Interviewer: The target is hydroxypyruvate reductase from Cardiobacterium hominis, possibly just one domain of it: MKAVFLDRNTFSPTIELPAPAGVTDWQVFEATANDTTTVVARLQGAQIAITNKVLMTREILAQLPDLRLIQVAATGINNIDAEACKTHGVQLCNVAGYSTTTVP

The starting design is a 94-residue minibinder: HHHHKKKRLTRAQAIRLGRALKRTFRRLLRRVFGEEEADVAALVSVQITLAALANGEDVEGDYDPDDFDPDNPNPDDVAVSEESPTAAWNDVSQ

Co-folded model of the target and the binder:
Amino acid sequence: MKAVFLDRNTFSPTIELPAPAGVTDWQVFEATANDTTTVVARLQGAQIAITNKVLMTREILAQLPDLRLIQVAATGINNIDAEACKTHGVQLCNVAGYSTTTVP
Amino acid sequence: HHHHKKKRLTRAQAIRLGRALKRTFRRLLRRVFGEEEADVAALVSVQITLAALANGEDVEGDYDPDDFDPDNPNPDDVAVSEESPTAAWNDVSQ
């Protein structure tokens, strides 16, 4: 299972983020520009995308057939196209511990 | 008014919260993962939630204990508040 954190610099550097048990490919980027090509390249083959502020657009989701979960590292989800998540079978979660979009 | 301003969790509180979050995320993530994969993905979601808490983020926008699985009772809490919530979760995730 591959998980990618796109903007680690939104958390204090003193917080440890080791690979969770069972995650065999754990990639952590300090920052990711809001550029479709860059975001898609970094998320290729990932089942899980983690971000605080990076835009996750309809165009990005259409190019990521393996993606199943976007975990937002905050309560606000305005950077994520929730309708596109439904269309592409992507579960959208925030840090309040519940789903903000149900996959059909 | 600022009802969810939590300054720091004890180790025991972090373990209990992590277990409650794990059940909630596992249930949700079975919609998009196989059952075993949902368990792994739930650990990712729990770690990010606890890390946001440790970062001093206000994770209590819509945070309410009633929004979590209420069937996870808190064990007797004797932990000191100086321990990091993230470190305590690493012990539970094994």
């Amino acid at each position: 299972m591959k998980a990618v954190f796109l903007d680690r610099n939104t958390f204090s550097p003193t917080i440890e983020l080791p690979a969770p048990a069972g995650v065999t490919d754990w990639q952590v980027f300090e920052a990711t520009a809001n550029d479709t090509t860059t975001v898609v390249a970094r998320l290729q083959g990932a089942q899980i995308a983690i971000t605080n502020k990076v835009l996750m657009t309809r165009e990005i989701l259409a190019q990521l057939p393996d993606l199943r979960l976007i975990q937002v590292a905050a309560t606000g989800i305005n950077n994520i196209d929730a309708e596109a998540c439904k269309t592409h079978g992507v579960q959208l979660c925030n840090v309040a511990g519940y789903s903000t979009t149900t996959v059909p | 008014h600022h009802h969810h301003k939590k300054k720091r969790l004890t180790r025991a509180q972090a373990i209990r919260l992590g277990r409650a979050l794990k059940r909630t995320f596992r249930r949700l993530l079975r919609r998009v993962f196989g059952e075993e994969e949902a368990d792994v993905a739930a650990l990712v979601s729990v770690q990010i939630t606890l890390a946001a808490l440790a970062n001093g983020e206000d994770v209590e926008g819509d945070y309410d204990p009633d929004d979590f699985d209420p069937d996870n009772p808190n064990p007797d809490d004797v932990a000191v508040s100086e321990e990091s919530p993230t470190a305590a979760w690493n012990d539970v995730s094994q």

What does the site look like?

Designer: It is a largely hydrophobic surface. The target's strands supply F5, I48, I50, L69 and the polar Q71, and its loops add M1, F11, I15, P20 and V95. The binder lays its second helix across them, with its first helix alongside. Every structure and effect on binding here is predicted by computer, not measured.

Interviewer: Where does the variant with binder mutations S45N and N55V land relative to the start?

Designer: Below it in predicted binding. N45 keeps the hydrogen bond to target Q71, but the pose shifts. Binder N55 hydrogen-bonds to the backbone of target T10 and S12, which valine's side chain cannot do, so I suspect that loss.

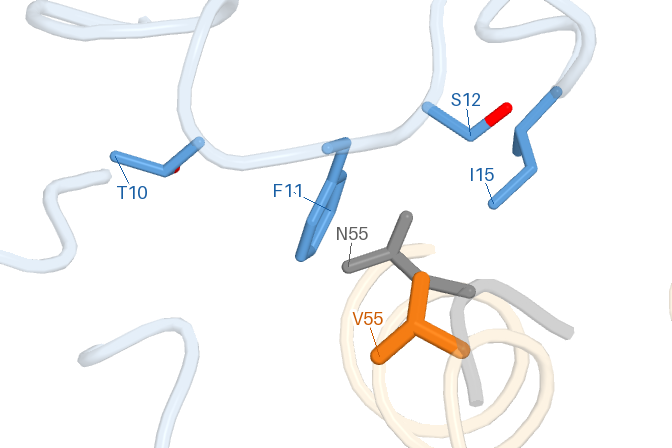
N55V is shown beside target T10, F11, S12 and I15, with the old side chain gray, the new one orange and target residues blue. Throughout, dashed lines are the polar contacts of just the one model drawn; some don't hold up in repeat predictions, and the text doesn't count them.

Interviewer: Does the T24F, S45L, N55A, Y63F variant bind more tightly than the best design so far?

Designer: No, less tightly, by prediction. F24 reaches target Y98 and F63 grazes it, but L45 gives up the bond to target Q71 and A55 loses both backbone bonds. Added hydrophobic contact apparently doesn't compensate.

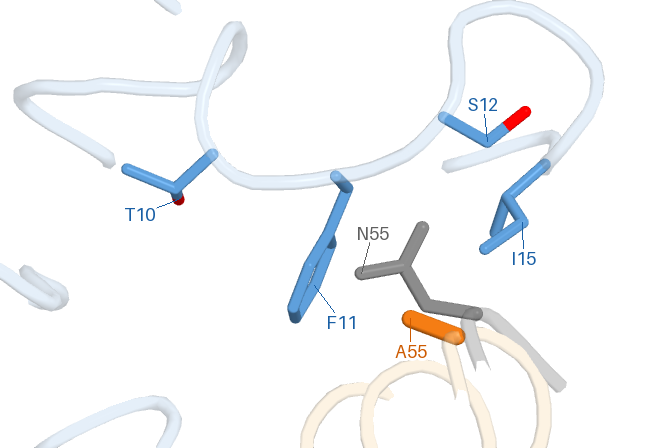
N55A is shown with target T10, F11, S12 and I15.

Interviewer: Is the A41L, A52P variant worth pursuing for binding?

Designer: No, it is predicted to bind far worse, with no reliable placement on the target. Both alanines sit in the second helix, A41 close to target M1, I48 and L69, and A52 against target F11 and V95. Leucine may crowd the interface, and proline may distort the helix.

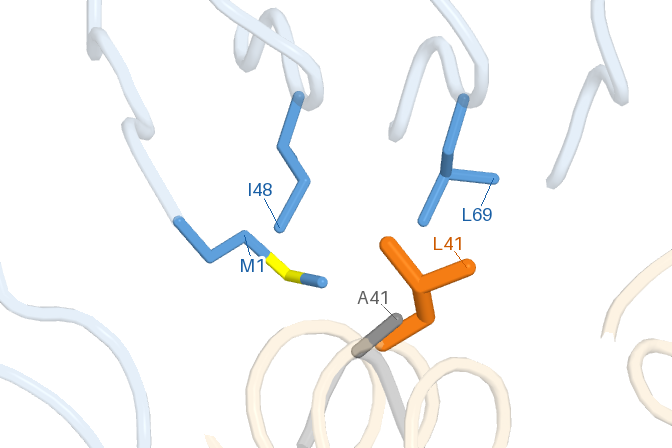
A41L is shown with target M1, I48 and L69.

Interviewer: Where does the Q13L, K22R variant land?

Designer: On par with the best design so far in the predictions. Neither first-helix position makes lasting contact with the target before or after, which probably explains it.

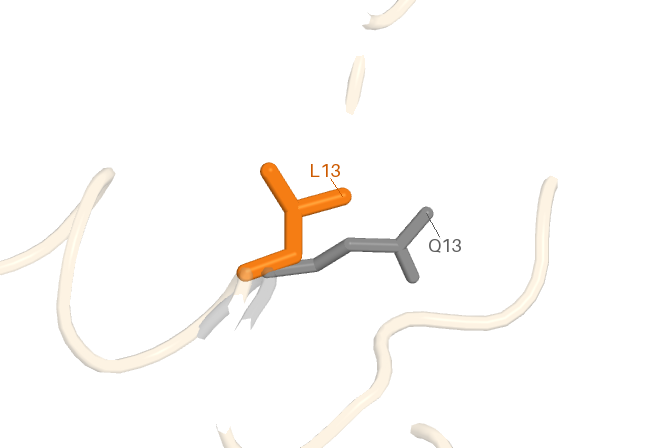
Q13L is shown with no target residue near enough to draw.

Interviewer: Does the V32L, V44I, T86V, N90W variant bind more tightly?

Designer: No, the prediction is weaker binding. I44 adds target V23 and W26 to valine's contacts, but L32 loses target R68, and binder L29 slips off target Q91. In the third helix, V86 and W90 offer almost no contact. The larger side chains may disturb a close fit.

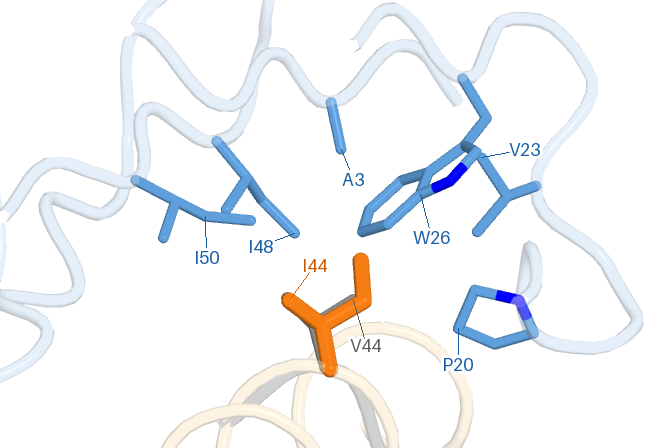
V44I is shown with target A3, P20, V23, W26, I48 and I50.

Interviewer: Is the Q47F, N55E variant worth pursuing?

Designer: No, it is expected to bind worse. F47 lies against target L17, P18 and P20 but forfeits glutamine's hydrogen bond to the P18 backbone. E55 bonds to target S12 but not T10. Each mutation removes a backbone bond, so either could be responsible.

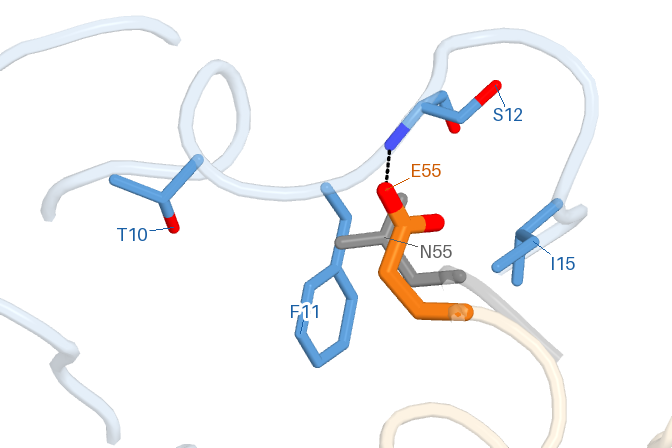
N55E is shown with target T10, F11, S12 and I15.

Interviewer: Where does the E37I, T49M variant land?

Designer: Far below the best design so far in predicted binding. These second-helix positions keep their partners, target M1 and V95 respectively, and only binder F33's contact with target M1 disappears. The contacts don't explain so large a drop.

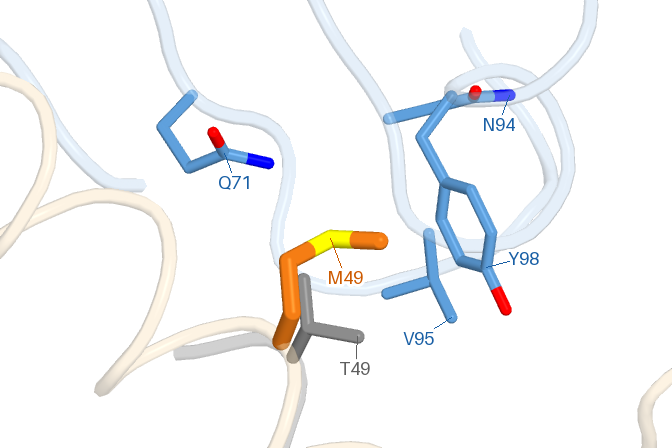
T49M is shown with target Q71, N94, V95 and Y98.

Interviewer: Does the L21K, A41E variant bind more tightly?

Designer: No, far less tightly by prediction, and its position on the target is uncertain. Binder L21 has no stable target contact, though lysine there could upset the fold. E41 would put a charge near hydrophobic target I48 and L69. Since the leucine variant also fares badly, position 41 may simply lack room.

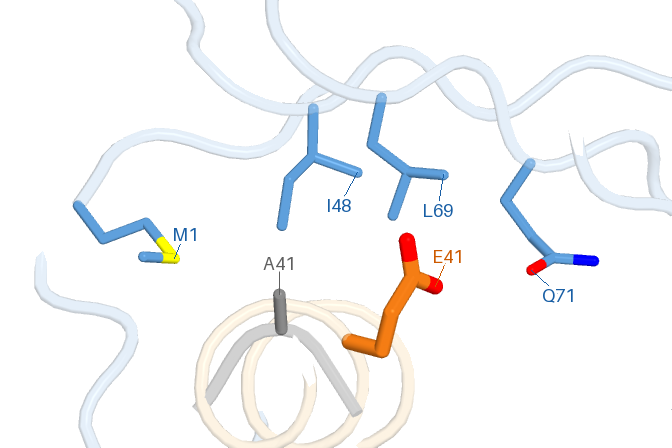
A41E is shown with target M1, I48, L69 and Q71, the variant laid onto the earlier design's pose.

Interviewer: Is the F25V, Q47R variant worth pursuing?

Designer: No, its modelled binding is worse. Binder F25 rests on target C93 and G97, whereas the smaller valine only skims G97 and Y98. R47 bonds to the backbone of target P18 and A19 but leaves L17, and the pose moves. Lost packing may outweigh the extra bond.

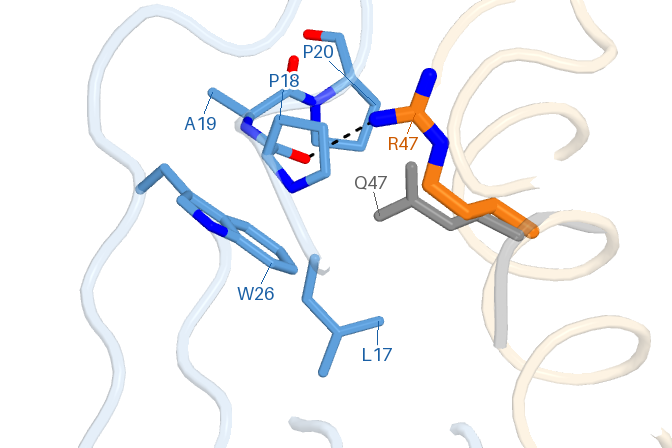
Q47R is shown with target L17, P18, A19, P20 and W26.

Interviewer: Where does the L28Q, P85F variant land?

Designer: Above the best design so far in predicted binding, so both mutations carry forward. In the first helix, L28 hardly reaches target Q91, while Q28 meets target Y98 and S99 and bonds to the S99 backbone. In the third, F85 covers target I15, where proline had no steady contact. Binder P75 also settles onto target T75, V95 and A96. The wider interface plausibly helps, but I can't credit either mutation alone.

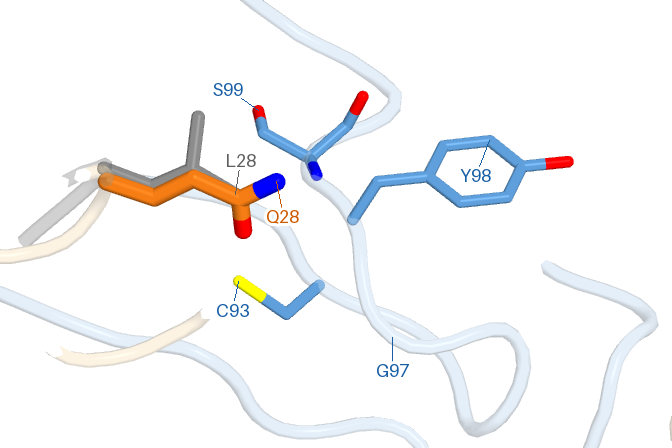
L28Q is shown with target C93, G97, Y98 and S99.

Interviewer: Does adding S45A and E82R make this new design bind more tightly?

Designer: No, about as tightly, in the prediction, so neither is kept. A45 drops the hydrogen bond to target Q71, suggesting it is dispensable, unless R82 compensates. R82, in the third helix, still bonds to target T14 and touches target I15, as glutamate does.

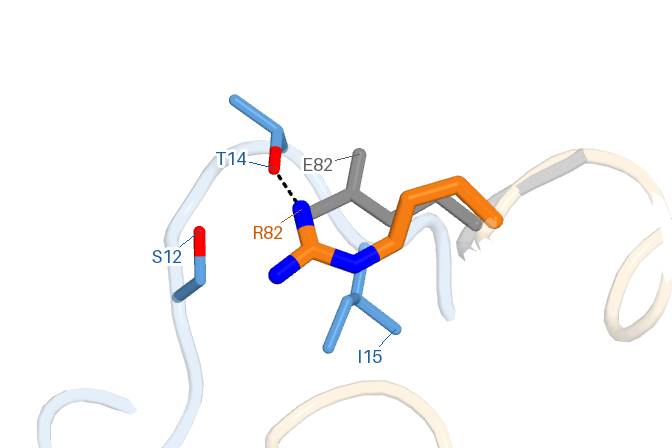
E82R is shown with target S12, T14 and I15.

Interviewer: Is the E37V, L43A, A51L, A52D variant worth pursuing?

Designer: No, predicted binding is far worse. V37 keeps target M1, and position 43 stays marginal. L51 adds target F5, I15 and L17, but D52 loses target F11, and binder N55 loses both backbone bonds. Extra bulk and a charge against this hydrophobic patch may displace the end of the helix.

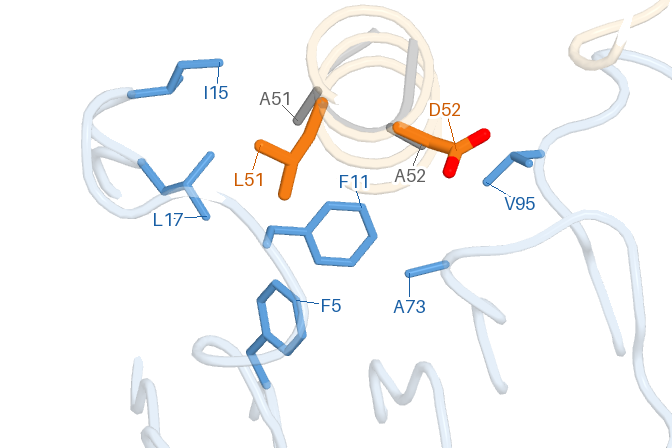
A51L and A52D are shown with target F5, F11, I15, L17, A73 and V95.

Interviewer: Where does the F25W, L29F, A51S, D76A variant land?

Designer: Below the best design so far, as predicted. W25 trades target C93 and G97 for Y98, while F29 picks up C93. S51 keeps target F11, but A76 and binder P75 both lose touch with target T75. As with valine, replacing F25 removes its particular fit, which may contribute.

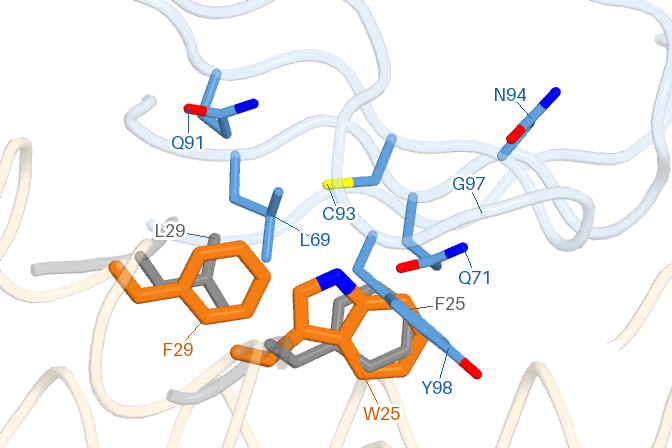
F25W and L29F are shown with target L69, Q71, Q91, C93, N94, G97 and Y98.

Interviewer: Does the F33L, I48M, A51N, P75A variant bind more tightly?

Designer: No, it is predicted to bind far less tightly. L33, in a binder loop, keeps target R68 but loses target M1, Q47 and L69. M48 loses target F11 and A73, and A75 loses all of proline's contacts. N51 gains target I15 and L17, but puts a polar group among hydrophobic ones. The widespread loss of packing is a likely cause.

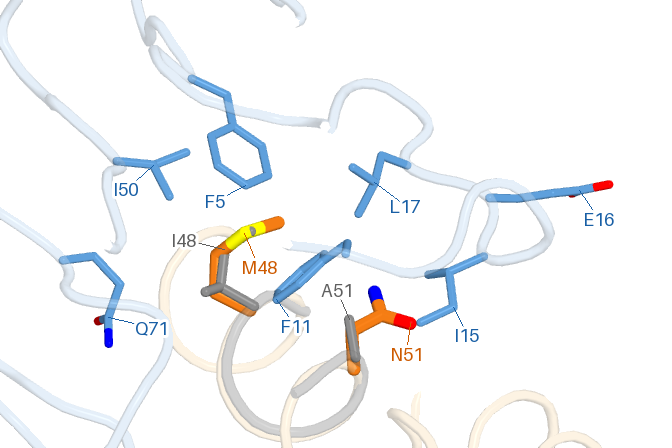
I48M and A51N are shown with target F5, F11, I15, E16, L17, I50 and Q71.

Interviewer: Is the L29M, N55Y variant worth pursuing?

Designer: No, its computed binding is worse. M29 holds target L69 but not Q91, and Y55 keeps only target F11, without the backbone bonds. Every replacement of N55 has come in a weaker variant, which points to asparagine's short amide, although it is never changed alone.

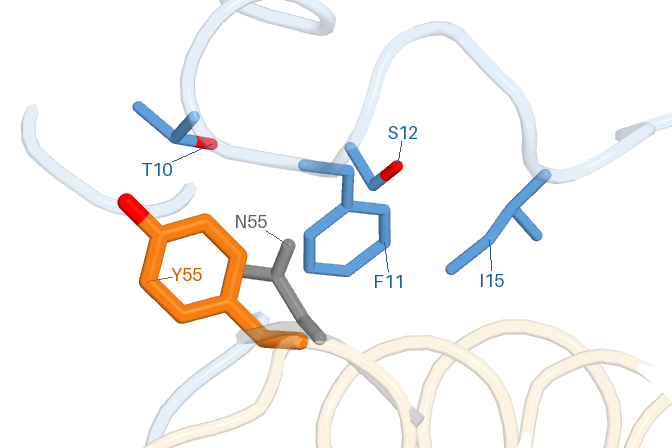
N55Y is shown with target T10, F11, S12 and I15.

Interviewer: Where does the I15L, L29V, G56V, P73F variant land?

Designer: Above the best design so far in predicted binding, and all four mutations are kept. Binder L15 and V56 make no lasting target contact, F73 just brushes target Y98, and V29 keeps target L69 while losing Q91. The contacts don't account for the gain. They do suggest that losing Q91 was not what hurt the methionine variant.

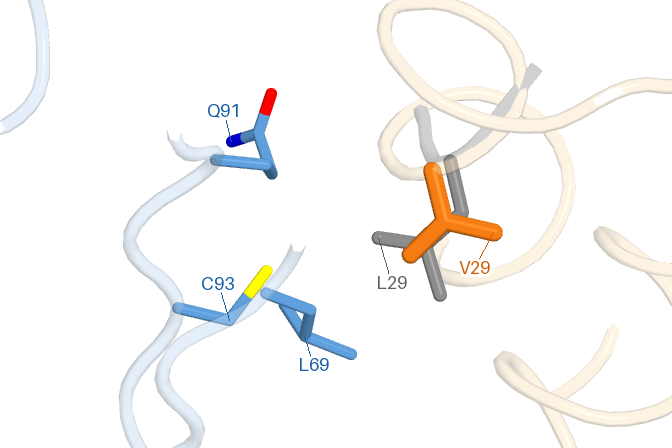
L29V is shown with target L69, Q91 and C93.

Interviewer: Which design comes out best overall?

Designer: That one, which carries I15L, L28Q, L29V, G56V, P73F and P85F. It is predicted to bind far better than the start, with a confidently modelled interface. Its sequence is: HHHHKKKRLTRAQALRLGRALKRTFRRQVRRVFGEEEADVAALVSVQITLAALANVEDVEGDYDPDDFDPDNFNPDDVAVSEESFTAAWNDVSQ

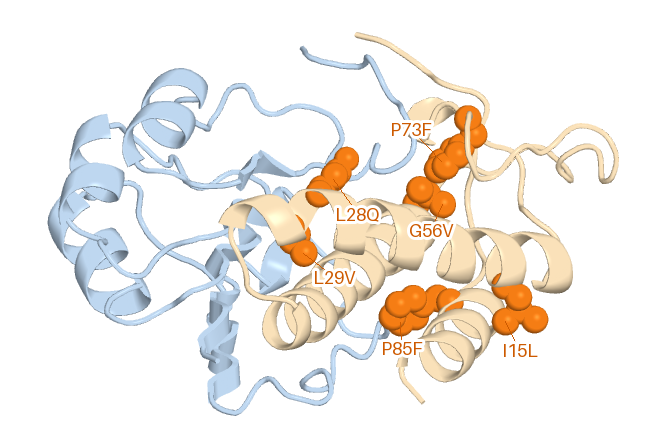
The final complex is shown with the target pale blue, the binder pale orange and side chains that differ from the start as orange spheres.

Interviewer: So what does this target want from a binder?

Designer: The predictions favor a close-fitting, mostly hydrophobic second helix, with binder V40, V44 and I48 covering the target from M1 and P20 across to F5 and I50. Binder positions 41, 51 and 52 appear to need small side chains like alanine. Alongside, they favor phenylalanine at binder 25 and 33, against target C93 and L69 respectively, and a modest aliphatic residue at 29.

At the edges, they favor amides that reach the target's backbone: binder N55 to T10 and S12, and binder Q47 to P18. Binder P75 on target V95 and F85 on target I15 extend the interface. Binder Q28 arrives with a gain too, though in the final model it rests on target C93 without the S99 bond. Positions 45 and 82 seem more forgiving.

The predictions argue against bulk or charge at binder 41 and 52, proline within that helix, and trading backbone hydrogen bonds for hydrophobic contact. Because the mutations always come in groups, each single-position preference remains an inference.